Biochemist: What are we starting from? Our target is a RelE/ParE family toxin from a Jiella type II toxin-antitoxin system: MKRIVWETKALREFDEALSYLAARNEQAALALEKRISDAIALLARNSIGRPTRSAGVRQKLVLRTSYCVHYRIVGSDLVVLDVRHQRRKDPVEGS

The starting nanobody is: QVQLVESGGGLVQAGGSLRLSCAASGRTIDTYVMAWFRQAPGKEREFVAAVRPLGYANYADSVKGRFTISRDNAKNTVFLQMNSLKPEDTAVYYCAAVDFGRYFLDESNYAYWGQGTQVTVSS

Backbone model:
């Protein structure tokens, strides 16, 4: 099982996103955090993400969250490069 | 690889306050979720509070409004400010660390634990 390592920008942006969501709906923030964490843990066991146009960069859509994880495998590390909302923007106001 | 040492425990009257510290060494804590757990005699260890790298915090219902977790990444230290203490807060308090990206409410995810500091609240 690979070690999970976050790039500084990715960690900061996701932590800030959780804080913003928690101020509006704490239960939704906890659910999102759990789903993203579980997905990353599965990727650390088995990299099932899809390739991207960037060499070595893979992506995984986290079901039920509208978030996508971009990552790279570096030796025994899973490096989280980005956790961001999908580009196709349906309105999600109030959640 | 990360060593955690708690301090600041002691005996305090009900209604009083204490501030616990957790000094980390070996590695910086700036990418860890840091947490406090507590265990009263004869009881299971229970979650108290956690704080993510940039300060987003969660608390057990039993301590909300009375306890505040904080971190100082530059000093590699975590704090628990405990106000309005009650006899039921009597326990050994443990500092613990888990990688950001693992679920913080699952106690089994925590790789690093301190030895604990005793807090005793008398009525």
């Amino acid at each position: 099982m690979k070690r999970i390592v976050w790039e500084t920008k990715a960690l900061r942006e996701f932590d800030e996103a959780l804080s913003y969501l928690a101020a509006r709906n704490e239960q939704a923030a906890l659910a999102l955090e759990k789903r993203i964490s579980d997905a990353i843990a599965l990727l650390a066991r088995n990299s099932i993400g899809r390739p991207t146009r960037s060499a070595g960069v893979r992506q995984k859509l986290v079901l039920r969250t509208s978030y996508c994880v971009h990552y790279r495998i570096v030796g025994s590390d899973l490096v989280v490069l980005d956790v961001r909302h999908q580009r196709r923007k349906d309105p999600v106001e109030g959640s | 690889q990360v060593q955690l040492v708690e301090s600041g425990g002691g005996l305090v009257q009900a209604g009083g306050s204490l501030r616990l510290s957790c000094a980390a060494s070996g590695r910086t804590i700036d990418t860890y979720v840091m947490a406090w757990f507590r265990q009263a005699p004869g009881k299971e260890r229970e979650f108290v509070a956690a704080v993510r790298p940039l300060g987003y915090a969660n608390y057990a219902d039993s301590v909300k409004g009375r306890f505040t977790i904080s971190r100082d990444n530059a000093k590699n230290t975590v704090f628990l400010q405990m106000n309005s203490l009650k006899p039921e807060d009597t326990a050994v308090y443990y500092c613990a660390a888990v990688d950001f990206g693992r679920y913080f409410l699952d106690e089994s995810n925590y790789a690093y634990w301190g030895q604990g500091t005793q807090v005793t609240v008398s009525s």

Structural biologist: All structures and binding outcomes here are computed, not measured. Numbering runs sequentially along each chain, not by an antibody scheme. In CDR3, F100 lies against target W6, L11, F14 and D15, while R102, Y103 and F104 reach target I4 and the helix carrying L30, E33 and K34. In CDR2, P53, L54 and Y56 line the target stretch from L11 to A22, and R52 forms a salt bridge with target E33.

Biochemist: Does the nanobody substitution R102P cost us anything in binding?

Structural biologist: Yes, a great deal of predicted binding is lost. Arginine rests on target I4, whereas proline only grazes target S37. Proline also restricts the backbone, which may distort CDR3.

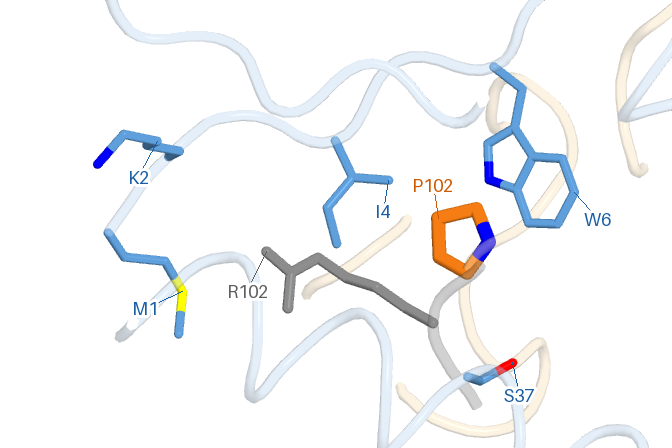
R102P near target I4 and S37, with the old side chain gray, the new one orange and target residues blue. Dashes in these pictures mark polar contacts in a single prediction; only those that persist from model to model count as bonds in the text.

Biochemist: How would Y56V change the interaction with the target?

Structural biologist: It is predicted to weaken it. Tyrosine covers target L18, S19 and A22, but valine reaches only S19. Nanobody R52 gains contacts with target D15 and L18, while N58 loses its hydrogen bond to target E26. Valine is probably too short for this surface.

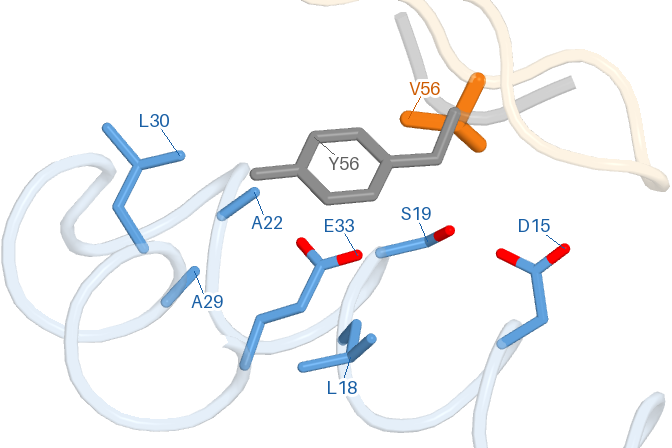
Y56V beside target L18, S19 and A22.

Biochemist: Does the Y56R mutant lose affinity?

Structural biologist: No, it gains predicted affinity. Arginine still lies along target L18 and S19, and adds a hydrogen bond to S19 and salt bridges to target D15 and E33. Nanobody L54 and F100 give up contacts with D15, but a long, positive side chain between two acids plausibly outweighs that. This becomes the incumbent, the best design so far, on which we build.

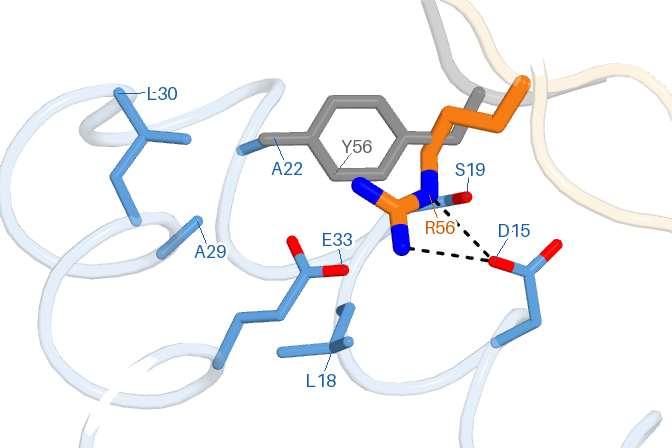
Y56R among target D15, L18, S19 and E33.

Biochemist: Is the interaction likely to be reinforced by Y103L?

Structural biologist: No, it is predicted to be badly undermined. Tyrosine touches target E33 and K34, and leucine keeps only K34. Among other shifts, nanobody R56 loses its bridge to target D15. A broad ring may suit this helix better than a branched chain.

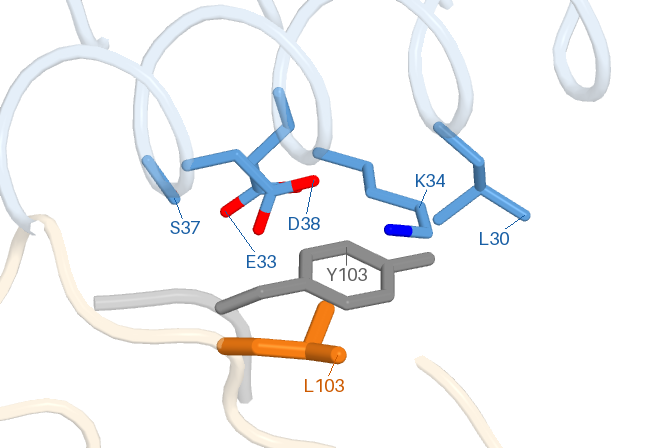
Y103L beside target E33 and K34.

Biochemist: Do N58T, R102L and E107A together cost us any binding?

Structural biologist: No, predicted binding improves, and all three enter the incumbent. L102 gives up arginine's hydrogen bond to the target K2 backbone, but keeps target M1 and I4 and adds A41, a nonpolar patch that should suit leucine. In CDR2, position 58 only skims the target before and after, and CDR3 position 107 makes no lasting contact either way. The gain can't be assigned to any one substitution.

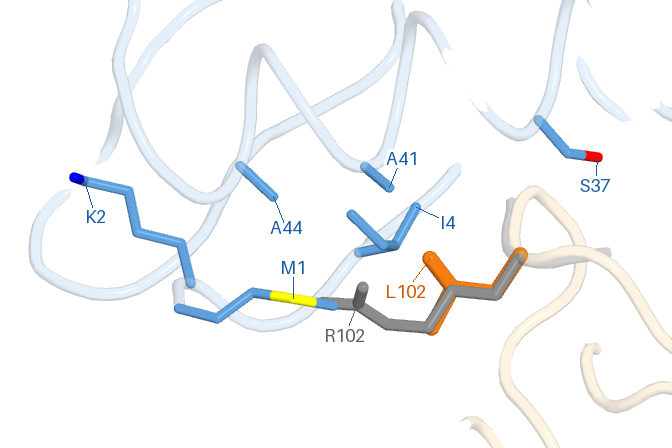
R102L among target M1, K2, I4 and A41.

Biochemist: How would R56G, L102P and Y103D change the interaction?

Structural biologist: They would weaken it sharply, by prediction, and the nanobody can't be placed reliably. Glycine removes the side chain bridging target D15 and E33, proline replaces the leucine on the nonpolar patch, and aspartate removes the ring against target K34. Any of these could contribute.

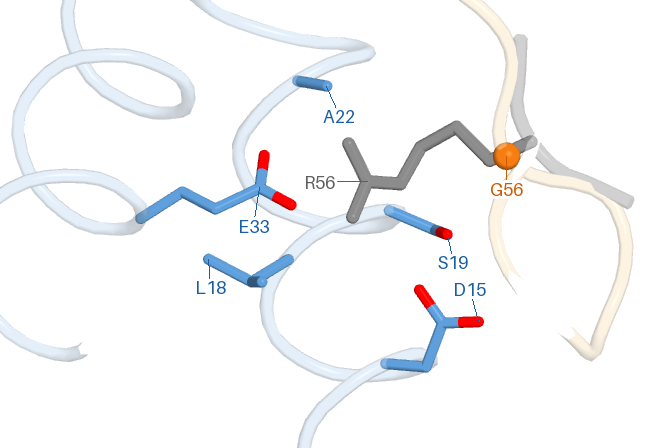
R56G near target D15 and E33, with the mutant laid onto the incumbent's pose.

Biochemist: Does the mutant with Y32W, L54E and G101E lose affinity?

Structural biologist: Yes, predicted affinity falls steeply, and the pose is too uncertain to read. In the incumbent, Y32 of CDR1 hydrogen-bonds to target R3, L54 lies on target R12, D15 and E16, and the G101 backbone bonds to target S37. Glutamate might be repelled by those acids at 54, or crowded at 101.

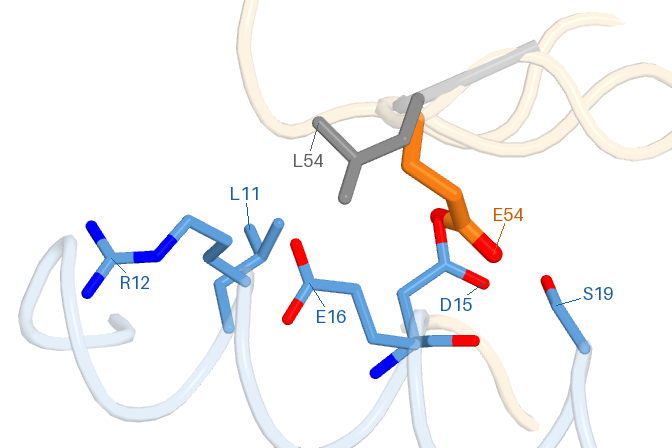
L54E near target R12, D15 and E16, with the mutant laid onto the incumbent's pose.

Biochemist: Is Y103K likely to reinforce the interaction?

Structural biologist: No, the modelled interaction is much weaker. Lysine forms a salt bridge with target D38, but brings its positive charge close to target K34, where the ring used to rest. Nanobody L102 also loses target M1 and A41. The new bridge apparently can't make up for these changes.

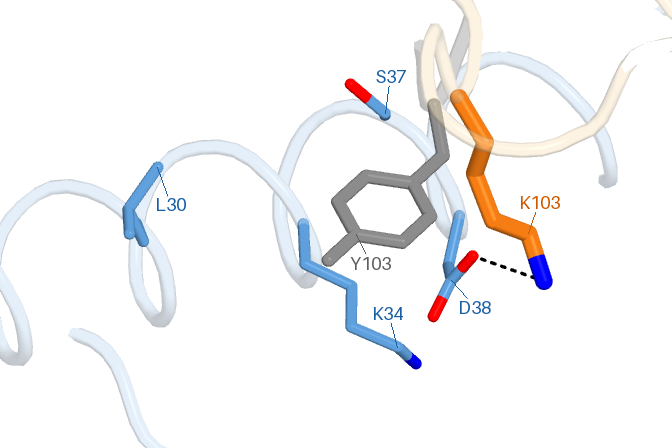
Y103K near target K34 and D38.

Biochemist: Is there a cost to combining T31L, Y32F and D99G?

Structural biologist: Yes, computed binding drops. In CDR1, L31 touches target L11 just as threonine does, and F32 lacks the hydroxyl for bonding to target R3. In CDR3, G99 loses the contact with target I4. Giving up contacts without finding new partners probably explains the decline.

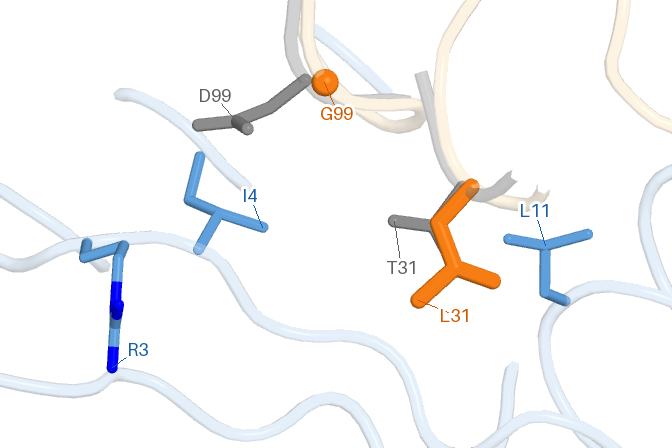
T31L and D99G with target R3, I4 and L11.

Biochemist: What would D99N, F100Y and G101M do to the interaction?

Structural biologist: They are expected to weaken it greatly. N99 bonds to the target I4 backbone, and M101 reaches target I4, W6, F14, I36 and I40. However, Y100, while hydrogen-bonding to target D15, loses phenylalanine's packing against target W6 and F14 and its backbone bond to W6. Methionine may displace the ring, or the hydroxyl may draw it away. New hydrophobic contacts need not repay the loss of established ones.

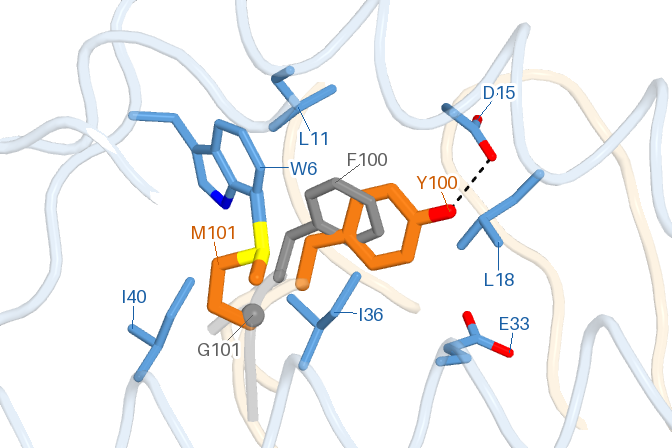
F100Y and G101M among target W6, L11, D15, I36 and I40.

Biochemist: Does the mutant carrying R52G, D99E and Y103W lose affinity?

Structural biologist: No, predicted affinity is roughly preserved, and the incumbent stays. W103 extends beyond target K34 to L30, E33 and S37. Meanwhile G52 loses the salt bridge to target E33, and E99 only brushes target R3 and I4. Gains and losses may cancel.

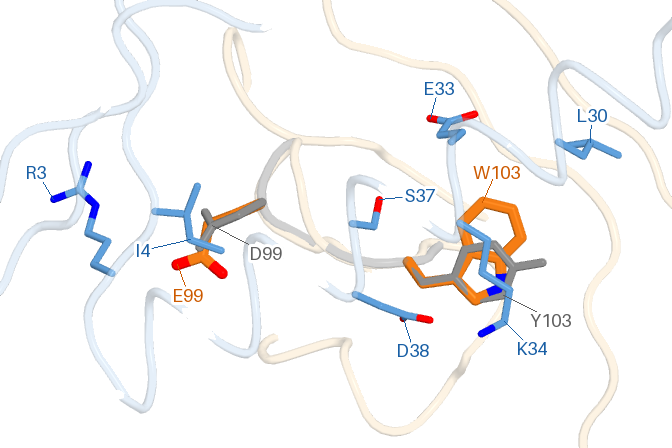
Y103W and D99E with target R3, I4, L30, E33, K34 and S37.

Biochemist: Are R52Q, L102I and Y103I likely to reinforce binding?

Structural biologist: No, they severely undermine it in the prediction, which settles on no trustworthy pose. The mutant removes a charge paired with target E33, reshapes the side chain on target M1, I4 and A41, and takes the ring off target K34. Their separate effects can't be read here.

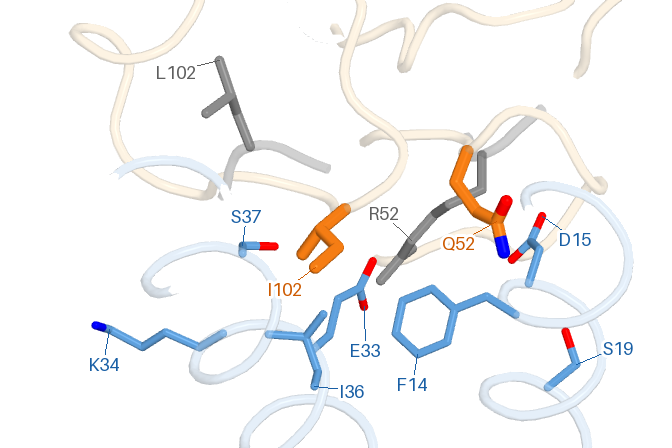
L102I and R52Q near target E33 and S37, with the mutant laid onto the incumbent's pose.

Biochemist: Does L102I alone cost us anything?

Structural biologist: Yes, predicted binding is weaker. Leucine fits against target M1, I4 and A41, whereas isoleucine hardly reaches I4 and S37. Both are hydrophobic and equal in size, so branching next to the backbone probably spoils the fit.

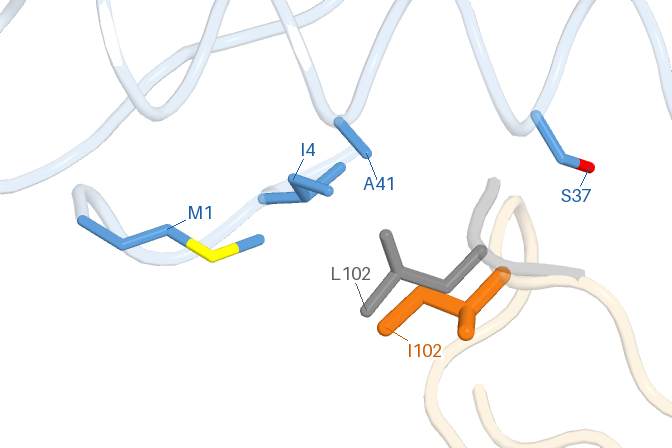
L102I among target M1, I4, S37 and A41.

Biochemist: How would R56I change the interaction?

Structural biologist: It would weaken it greatly, according to the model. Isoleucine still touches target S19, but loses the hydrogen bond there, the packing against L18 and the bridges to D15 and E33. Like valine, it seems to lack both reach and charge.

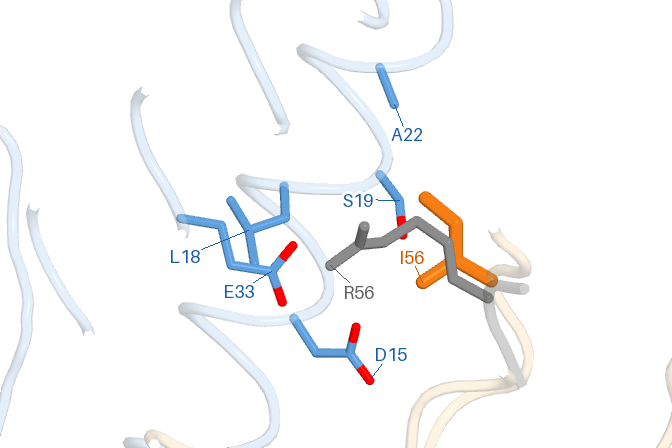
R56I beside target D15, L18, S19 and E33.

Biochemist: Does the single Y103W mutant lose affinity?

Structural biologist: No, it gains computed affinity and becomes the incumbent. Tyrosine rests only on target K34, while the larger indole spans L30, E33, K34 and S37. That coverage apparently outweighs the contacts nanobody L54 and F100 lose with target D15. It also suggests that R52G and D99E, between them, offset tryptophan's benefit earlier.

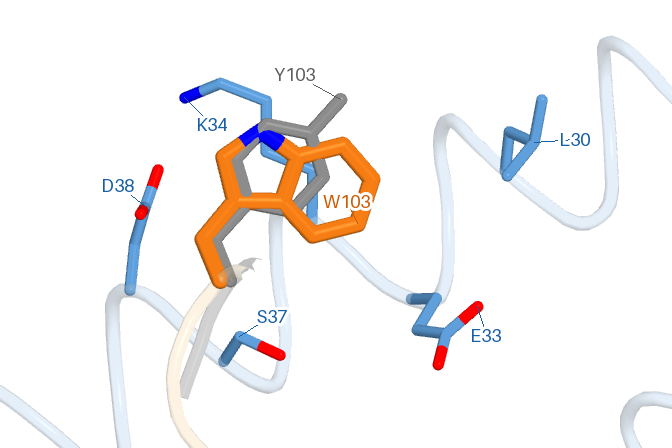
Y103W beside target L30, E33, K34 and S37.

Biochemist: Is the interaction likely to be reinforced by Y32W?

Structural biologist: No, it is predicted to stay about as it is, so Y32 remains. Tryptophan loses the hydrogen bond to target R3 and finds no stable partner, and nanobody D99 loses its salt bridge to that same arginine. Those contacts may contribute little.

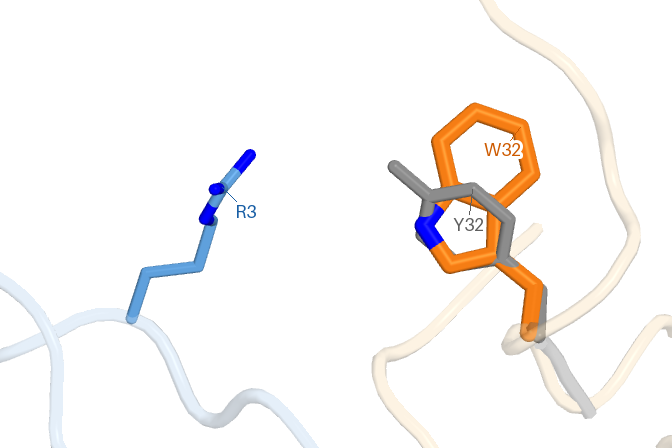
Y32W near target R3.

Biochemist: Does R52K cost us any binding?

Structural biologist: No, predicted binding holds about level, and the incumbent keeps R52. Lysine preserves the salt bridge to target E33, which suggests that either positive side chain serves here.

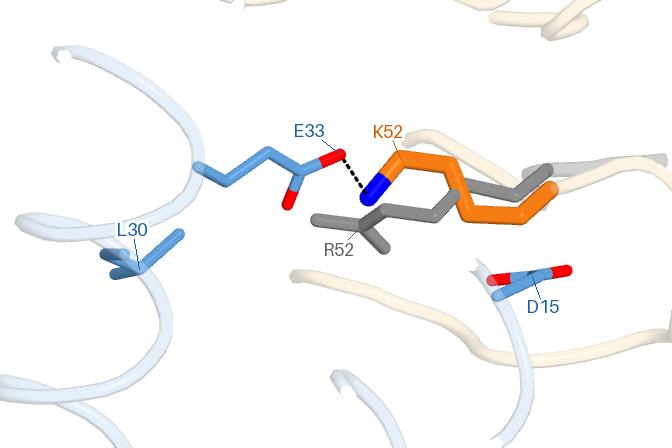
R52K near target D15, L30 and E33.

Biochemist: Which design comes out best overall?

Structural biologist: The one carrying Y56R, N58T, R102L, Y103W and E107A. It is predicted to bind far better than the start, with a confidently modelled interface: QVQLVESGGGLVQAGGSLRLSCAASGRTIDTYVMAWFRQAPGKEREFVAAVRPLGRATYADSVKGRFTISRDNAKNTVFLQMNSLKPEDTAVYYCAAVDFGLWFLDASNYAYWGQGTQVTVSS

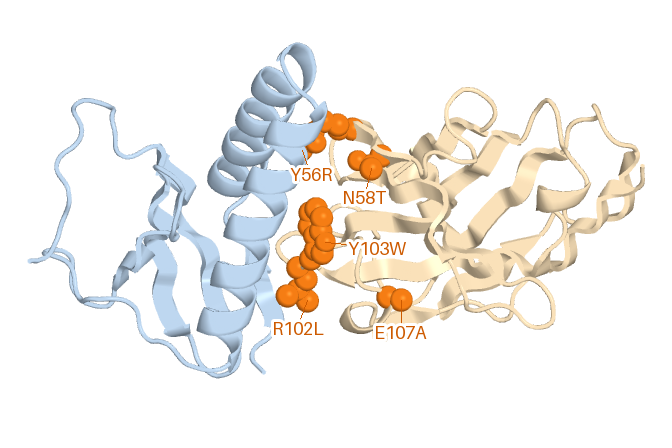
The whole final complex, with the target pale blue, the nanobody pale orange and side chains that differ from the start as orange spheres.

Biochemist: So what does this target want from a binder?

Structural biologist: The predictions favor positive charge in CDR2 and well-fitted hydrophobic side chains in CDR3. That means arginine at 56, reaching target D15 and E33, and arginine or lysine at 52. At 103 they favor tryptophan, spread across the target helix from L30 to S37, and at 102 leucine, against target M1, I4 and A41. Nanobody L54, F100 and G101 look worth keeping, although they are only changed in combinations.

They disfavor short branched side chains at 56, proline or isoleucine at 102, and trading the ring at 103 for leucine or lysine. Charge seems to help where it meets the target's acids and preserves packing, but not where it replaces a ring beside target K34.